Target, a bacterial DUF4160 domain-containing protein: MPTILRVGPYSFIFFSSDQGEPTHIHVKRDQQLAKFWLDPVSLAKNRGFKQQELNSITKLVEEHKQTLLEGWYDYFDT

Starting antibody Fv: VH: QVQLVQSGAEVKKPGASVKVSCKASGYNFTHGNIHWVRQAPGQGLEWMGYILTYYGLTKYNEKFKGKATMTSDTSASTAYMELSSLRSDDTAVYYCARIRPFAPPMKSYWGQGTTVTVSS VL: DIVMTQSPSTLSASVGDRVTITCKASQSIDSRLAWYQQKPGKAPKLLISDASTLASGVPSRFSGSGSGTEFTLTISSLQPDDFATYFCQQYLDYPLTFGQGTKLEIK

The predicted pose of the binder on its target:
Amino acid sequence: MPTILRVGPYSFIFFSSDQGEPTHIHVKRDQQLAKFWLDPVSLAKNRGFKQQELNSITKLVEEHKQTLLEGWYDYFDT
Amino acid sequence: QVQLVQSGAEVKKPGASVKVSCKASGYNFTHGNIHWVRQAPGQGLEWMGYILTYYGLTKYNEKFKGKATMTSDTSASTAYMELSSLRSDDTAVYYCARIRPFAPPMKSYWGQGTTVTVSS
Amino acid sequence: DIVMTQSPSTLSASVGDRVTITCKASQSIDSRLAWYQQKPGKAPKLLISDASTLASGVPSRFSGSGSGTEFTLTISSLQPDDFATYFCQQYLDYPLTFGQGTKLEIK
Repeated sequence: MPTILRVGPYSFIFFSSDQGEPTHIHVKRDQQLAKFWLDPVSLAKNRGFKQQELNSITKLVEEHKQTLLEGWYDYFDT
Repeated sequence: QVQLVQSGAEVKKPGASVKVSCKASGYNFTHGNIHWVRQAPGQGLEWMGYILTYYGLTKYNEKFKGKATMTSDTSASTAYMELSSLRSDDTAVYYCARIRPFAPPMKSYWGQGTTVTVSS
Repeated sequence: DIVMTQSPSTLSASVGDRVTITCKASQSIDSRLAWYQQKPGKAPKLLISDASTLASGVPSRFSGSGSGTEFTLTISSLQPDDFATYFCQQYLDYPLTFGQGTKLEIK
């Protein structure tokens, strides 16, 4: 459940229950939560973000993809 | 147990290049980064960069861009670092390390080091 | 870059002494701080991660504390095997950076 990265109002987090899934990241702001696959980057699930904000978040996920992948392999190393 | 075994010492002349190898065992080589760290004689440790082995993605300390090139061969569980246009101030021990900054807790495992000596 | 500054540079002590080494970061690194021990001709050995978490197999006489910008490594009762150079390392942000080292010598 650690926050891997913070960019502006967004927190980029993993859940411990994510182990065994394809690489992804959860992006949180206030009560909104989105899930993005990382390989390749694409939206998996959205709760509460408007499409224009999702476009901005997608760009942030792509810009930080390498750090997020690093965090995934560090956190879920089995 | 995790083990990183590096290639042997090298003596080079200015202007040459050198490629140091780092063979990993005891874990899935495609899981996580291999970092490179240098230590000049009598000096501290300086992070050079990493390669995320599954993807071949690299991140370099700006100081070493153009100087160092990091690659890996996943079929051989081996990471490589090549130094180009060697100068005498490139003389150092070069370590590979499995560093996991985001693991709970953070862990690191180090190779034995490779001494590179650059002299005329 | 986050600059890590250790003090002292050299520390002379006797077996049985309590010693403390400090590490200061140029900006907050939360608790993303590791301590290493290095003996001549050997690779660094991880002692402490997350500022205070002892690495596997490290004797309990080693302890770490601090957060933000100031951190300490303490050896509660110095043993002969503890004479070495000690480095701190931050891993909040790239480039990863190390302190300049503290050489712990026998008095």

The site centred on a helical stretch of the target from Gln66 to Tyr75, along with Ile4 on a strand and Asp39, Asp77 and Thr78 in loops. It mixed acidic side chains, including Glu70 and Asp74, with hydrophobic and aromatic ones such as Leu69 and Tyr73.

Binder residues are marked VH or VL, and unmarked residues belong to the target. Numbering runs sequentially along each chain, without an antibody scheme. All structures and effects on binding were computed, not measured.

## Trial 1: VL Y94L

With VL Y94L, interaction with the target was predicted to be strongly disfavoured relative to the start. VL Tyr94, in CDR-L3, had rested against Glu70 and hydrogen-bonded to it. The variant could not be placed reliably, but leucine has no hydroxyl to offer a carboxylate, which probably contributed.

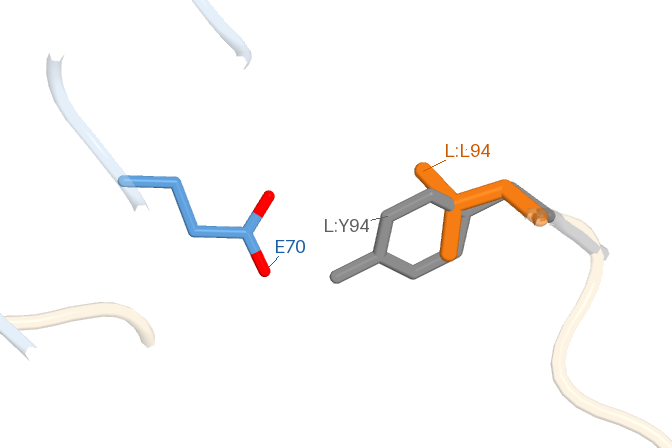
VL Y94L near Glu70, overlaid on the earlier pose, with the old side chain gray, the new one orange and target residues blue. Each close-up shows one of several predicted models, with close polar atoms joined by dashes; the discussion ignores those that don't recur across predictions.

## Trial 2: VH L57K+R100I

For VH L57K+R100I, modelled binding was far weaker than that of the running best. VH Leu57 in CDR-H2 had leaned on Gln66, while VH Arg100 in CDR-H3 had formed a salt bridge with Asp77 and a hydrogen bond to the Asp74 backbone. Isoleucine's side chain can make neither bond, but with paired edits and no dependable structure, the cause stayed open.

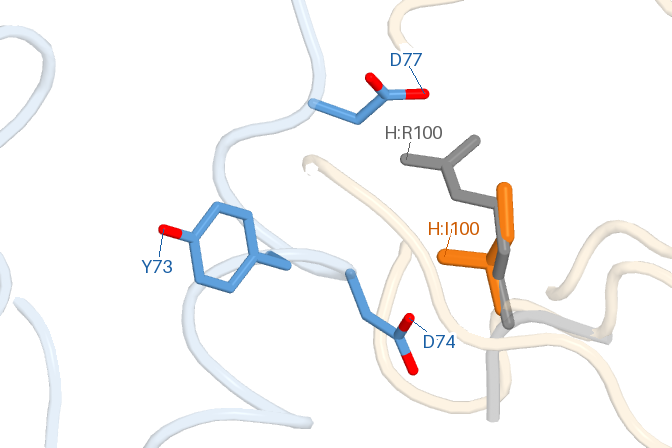
VH R100I overlaid on the earlier pose, with Tyr73, Asp74 and Asp77.

## Trial 3: VH L52Y+R100Y

VH L52Y+R100Y had much lower predicted affinity than the running best. VH Leu52 in CDR-H2 had made a hydrophobic contact with Leu69. Bulky rings may have fitted poorly there or in place of the flexible VH Arg100, although the new contacts were unresolved.

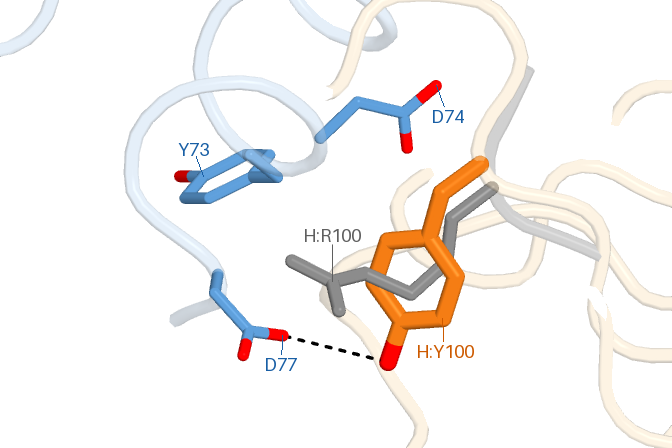
VH R100Y with Tyr73, Asp74 and Asp77.

## Trial 4: VH T30A+R100P

According to the model, VH T30A+R100P sharply decreased binding. VH Thr30 in CDR-H1 had only grazed Tyr73, whereas VH Arg100 had engaged Asp74 and Asp77. Proline removes the arginine's bonding groups and restricts the backbone, so it may have distorted CDR-H3, but no trustworthy complex emerged to show this.

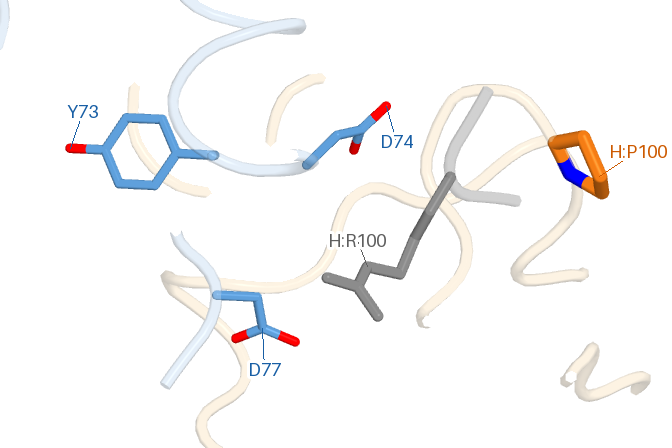
VH R100P overlaid on the earlier pose, with Tyr73, Asp74 and Asp77.

## Trial 5: VH L52N+P104E

As for VH L52N+P104E, computed binding suffered. Nonpolar contacts had joined VH Leu52 to Leu69 and VH Pro104, in CDR-H3, to Tyr75. The variant's placement was uncertain, but polar replacements plausibly suited those surfaces less well, and glutamate added negative charge near an acidic site.

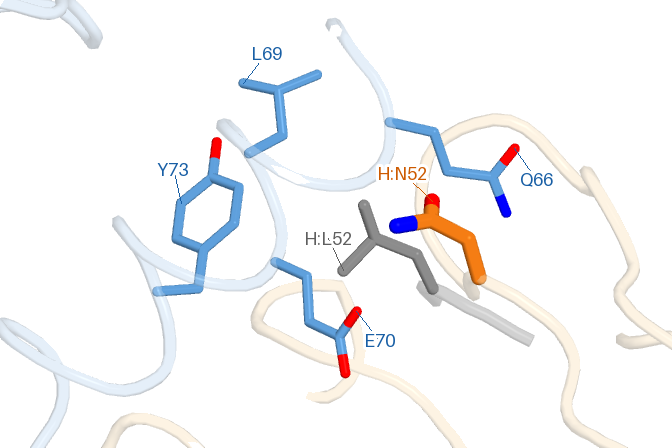
VH L52N with Gln66, Leu69, Glu70 and Tyr73.

## Trial 6: VH L57E

VH L57E was expected to lower affinity greatly. VH Leu57 had lain against Gln66, and no reliable arrangement was found for its replacement. This lone edit showed that the position was sensitive, perhaps through lost hydrophobic packing, repulsion from the target's acids, or both.

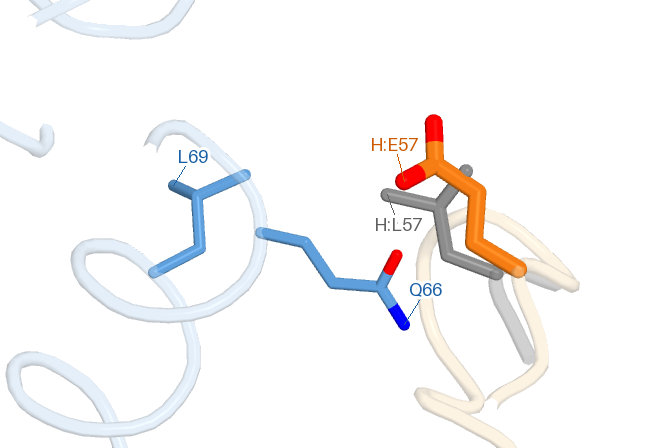
VH L57E with Gln66 and Leu69.

## Trial 7: VH G32S+L57D

Under VH G32S+L57D, the modelled interaction was heavily disfavoured. VH Gly32 in CDR-H1 had sat at the edge of Tyr73, and VH Leu57 again gave up its place by Gln66 to an acid. The result echoed the previous trial, though the geometry was unsettled and serine may have added its own cost.

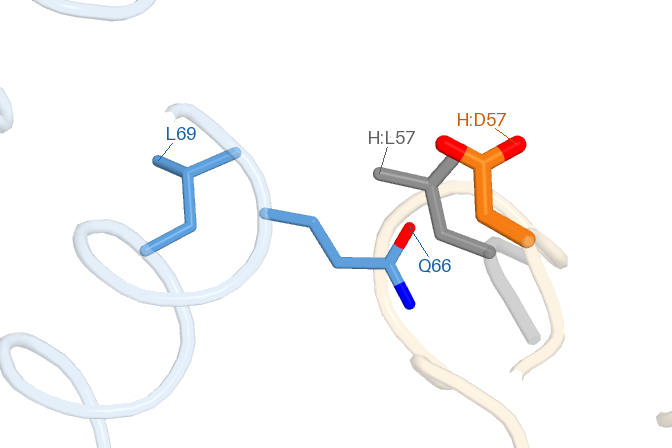
VH L57D overlaid on the earlier pose, with Gln66 and Leu69.

## Trial 8: VH N33Y+L52T

Predicted binding of VH N33Y+L52T was weaker than that of the running best, still the starting design. VH Asn33 in CDR-H1 had hydrogen-bonded to Glu70, and VH Leu52 had covered Leu69. Tyrosine may have been too large for the first role or threonine too small for the second, but the variant gave no clear binding mode.

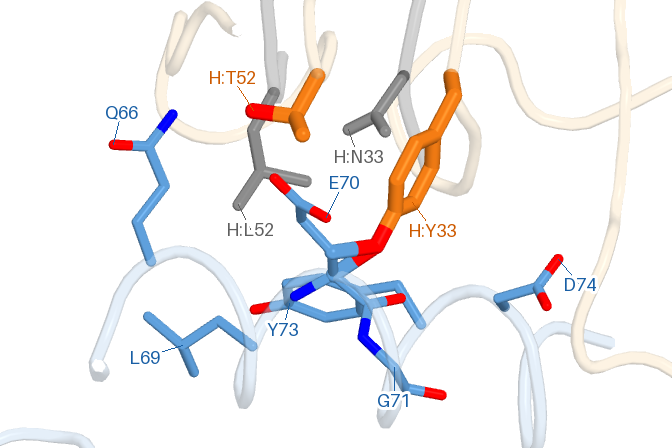
VH N33Y+L52T with Gln66, Leu69, Glu70, Tyr73 and Asp74.

## Trial 9: VH R100M+F102M

VH R100M+F102M had higher predicted affinity and became the running best. VH Met100 lay against Asp74 and Thr78, giving up the arginine's salt bridge and hydrogen bond. VH Met102, also in CDR-H3, kept the phenylalanine's contacts with Ile4, Glu70, Gly71 and Asp74, including the bond from its own backbone to Asp74. Elsewhere, VH His31 lost its hydrogen bond to Asp77, and VH Tyr54 and VH Tyr55 came away from Tyr73.

These contacts did not explain the gain, and neither edit was tested alone. The charge at VH 100 was evidently dispensable here, so a long, flexible side chain may be what isoleucine, tyrosine and proline had failed to supply.

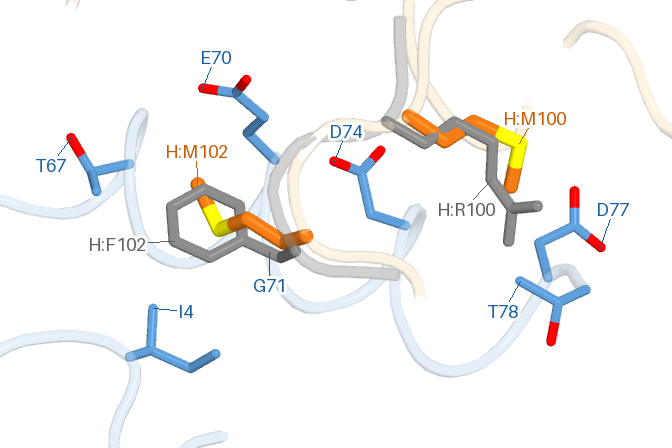
VH R100M+F102M with Ile4, Glu70, Gly71, Asp74, Asp77 and Thr78.

## Trial 10: VH H31A+R98Y

In the model, VH H31A+R98Y greatly decreased binding against the new running best. VH His31 in CDR-H1 had touched Tyr73 and Asp77, and VH Arg98 in CDR-H3 had formed a salt bridge with Asp77. No convincing complex resulted, possibly because too little remained to hold that end of the site.

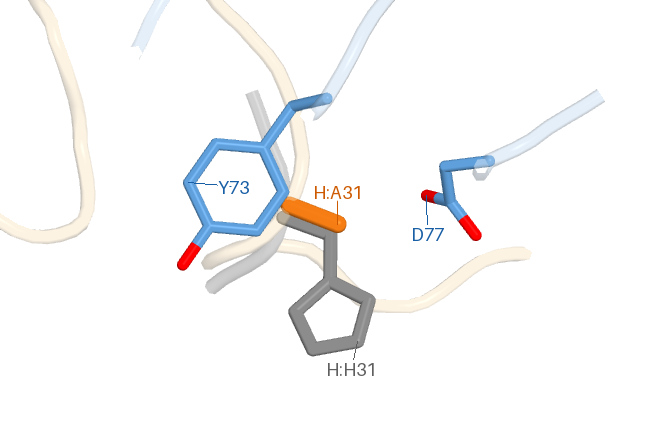
VH H31A overlaid on the earlier pose, with Tyr73 and Asp77.

## Trial 11: VH H31R

With VH H31R, computed binding was essentially unaffected, and the edit was not kept. Arginine preserved the histidine's contacts with Tyr73 and Asp77 and added a salt bridge to Asp77. The cost of desolvating the charges and ordering a long side chain may have cancelled the attraction.

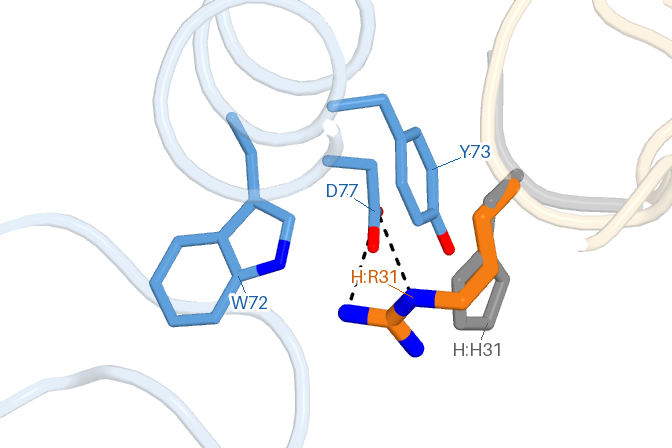
VH H31R with Trp72, Tyr73 and Asp77.

## Trial 12: VH G32L+Y50H

VH G32L+Y50H was expected to cause a large drop in affinity. VH Tyr50 in CDR-H2 had hydrogen-bonded to both Gln66 and Glu70, which the shorter histidine might not reach. Leucine could also have crowded the spot where VH Gly32 skimmed Tyr73. The variant's position was too uncertain to check either idea.

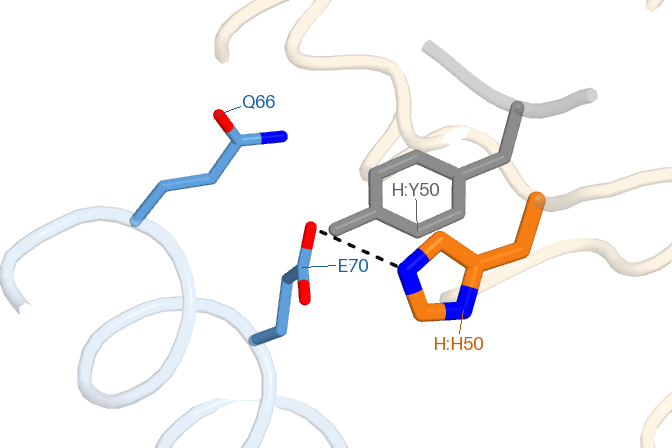
VH Y50H with Gln66 and Glu70.

## Trial 13: VH Y55Q+P101H

Under VH Y55Q+P101H, the interaction was predicted to be favoured, and both edits were carried forward. In CDR-H2, VH Gln55 retained the tyrosine's hydrogen bond to Asp39 and contact with Leu69, and added a hydrogen bond to Tyr73. VH Pro101 in CDR-H3 had only brushed Glu70 and Asp74, whereas VH His101 bonded to Asp74 through its backbone. VH Ala103 also settled against Asp74 and took over the Tyr75 contact from VH Pro104.

Glutamine's amide can both donate and accept hydrogen bonds, and replacing proline frees a backbone NH, so either edit could have helped.

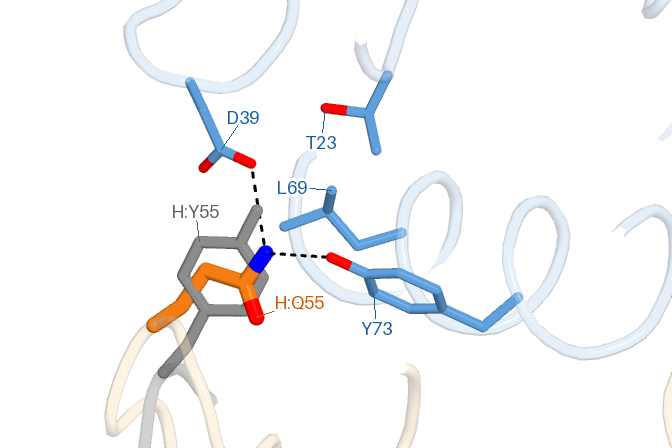
VH Y55Q with Thr23, Asp39, Leu69 and Tyr73.

## Trial 14: VH H101R

For VH H101R, modelled binding was stronger than that of the running best, and the edit was kept. Arginine retained the backbone bond to Asp74 and reached Glu70, lying along it and forming a salt bridge. VH Pro104 regained Tyr75 as VH Ala103 lost its contacts. The gain belonged to this edit alone, most likely because arginine's length and charge suited Glu70.

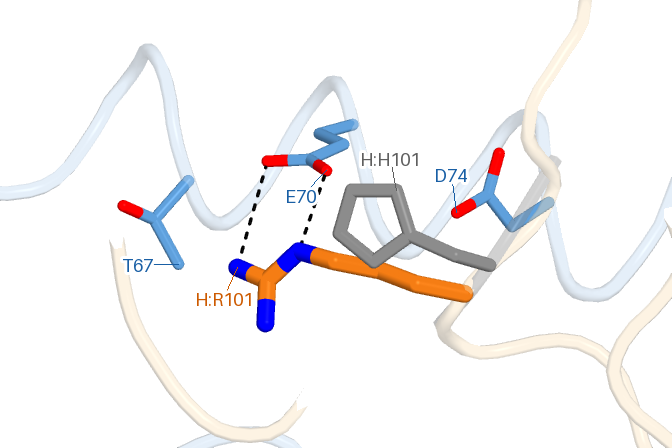
VH H101R with Thr67, Glu70 and Asp74.

## Trial 15: VH T58V+I99L

VH T58V+I99L was similar to the running best in predicted affinity and was not adopted. In CDR-H2, the backbone bond from VH Thr58 to Gln66 disappeared, but VH Leu57 formed one instead and VH Leu52 gained contact with Gln66, which may have compensated. VH 99, in CDR-H3, remained marginal to Asp74 with either side chain.

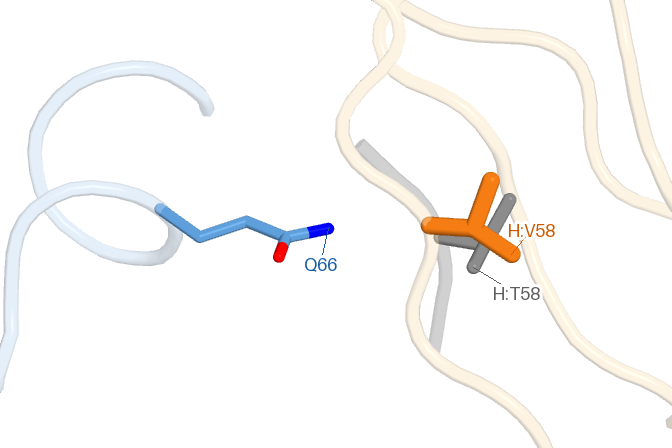
VH T58V with Gln66.

## Trial 16: VH H31L+L52H

According to the model, VH H31L+L52H decreased binding severely. VH Leu31 still met Tyr73 and Asp77 but lacked the hydrogen bond to Asp77 that VH His31 had by then recovered. VH His52 pressed against Tyr73, where leucine had only lightly met the helix. Meanwhile, VH Tyr50 lost its hold on Glu70 and VH Gln55 its bond to Asp39, suggesting that disturbed neighbours accounted for part of the cost.

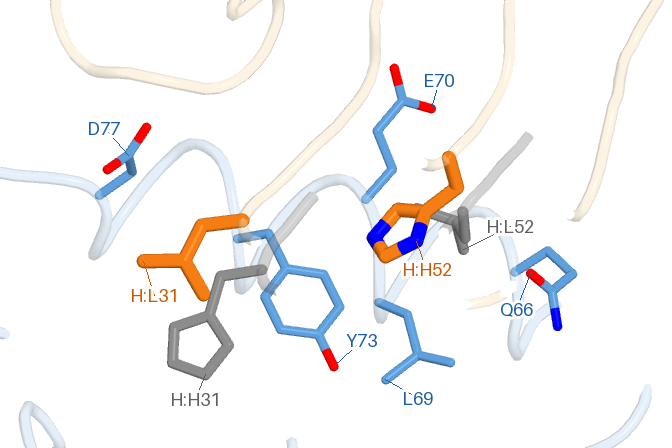
VH H31L+L52H with Gln66, Leu69, Glu70, Tyr73 and Asp77.

## Trial 17: VH M102I + VL T53S

VH M102I + VL T53S was expected to lower affinity. VH Ile102 kept the methionine's contacts with Glu70, Gly71 and Asp74 but no longer reached Ile4. VL 53, in CDR-L2, had no lasting target contact before or after, so the shorter, branched side chain at VH 102 was the likelier cause, though it was not isolated.

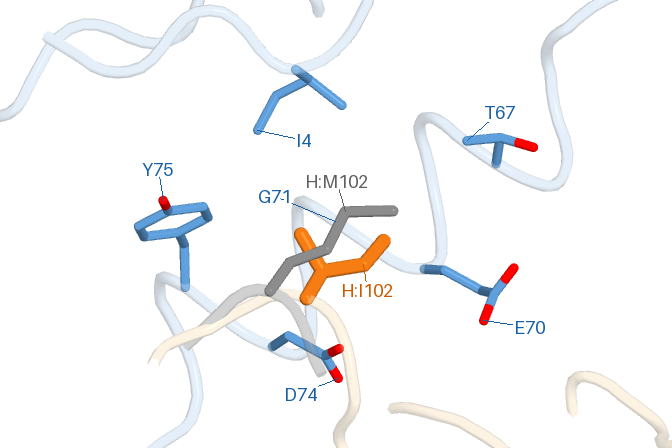
VH M102I with Ile4, Glu70, Gly71, Asp74 and Tyr75.

## The final design and what the target wants

The overall best came from trial 14 and carried VH Y55Q+R100M+P101R+F102M relative to the start. Its predicted binding was far better than the starting design's, with moderate confidence in the modelled interface.

Final design: VH: QVQLVQSGAEVKKPGASVKVSCKASGYNFTHGNIHWVRQAPGQGLEWMGYILTYQGLTKYNEKFKGKATMTSDTSASTAYMELSSLRSDDTAVYYCARIMRMAPPMKSYWGQGTTVTVSS VL: DIVMTQSPSTLSASVGDRVTITCKASQSIDSRLAWYQQKPGKAPKLLISDASTLASGVPSRFSGSGSGTEFTLTISSLQPDDFATYFCQQYLDYPLTFGQGTKLEIK

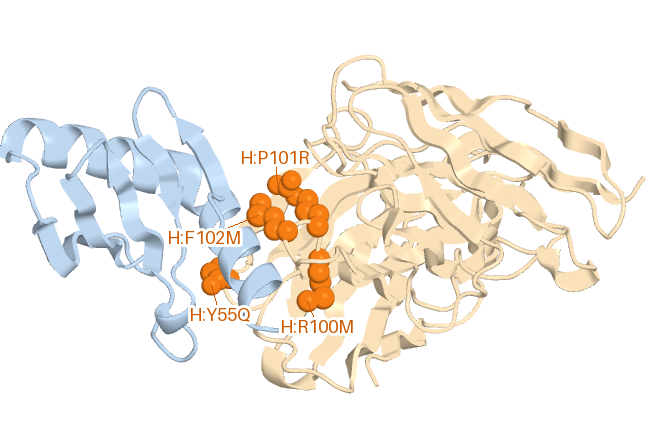
The whole final complex, with the target pale blue, the binder pale orange and side chains that differ from the start as orange spheres.

The predictions favoured surrounding Glu70 with hydrogen bonds from VH Tyr50 and VL Tyr94 and a salt bridge from VH Arg101, while the backbone at VH 101 and VH 102 held Asp74. They also favoured flexible methionines at VH 100 and VH 102, introduced together, which reached Thr78 and Ile4 respectively. Polar VH Gln55 linked Asp39 and Tyr73, VH His31 met Tyr73 and Asp77 (arginine did about as well), and nonpolar VH Leu57 and VH Pro104 covered Gln66 and Tyr75.

The clearest things to avoid were an acid at VH 57 and leucine at VL 94. Paired edits also cautioned, less directly, against replacing VH Tyr50, VH Leu52 or VH Arg98, putting nonpolar residues at VH 31, using rigid or branched ones at VH 100, and shortening the reach of VH 102. Even on this acidic surface, an added salt bridge improved predicted binding at Glu70 but not at Asp77, so the placement of a positive charge appeared to matter more than its mere presence.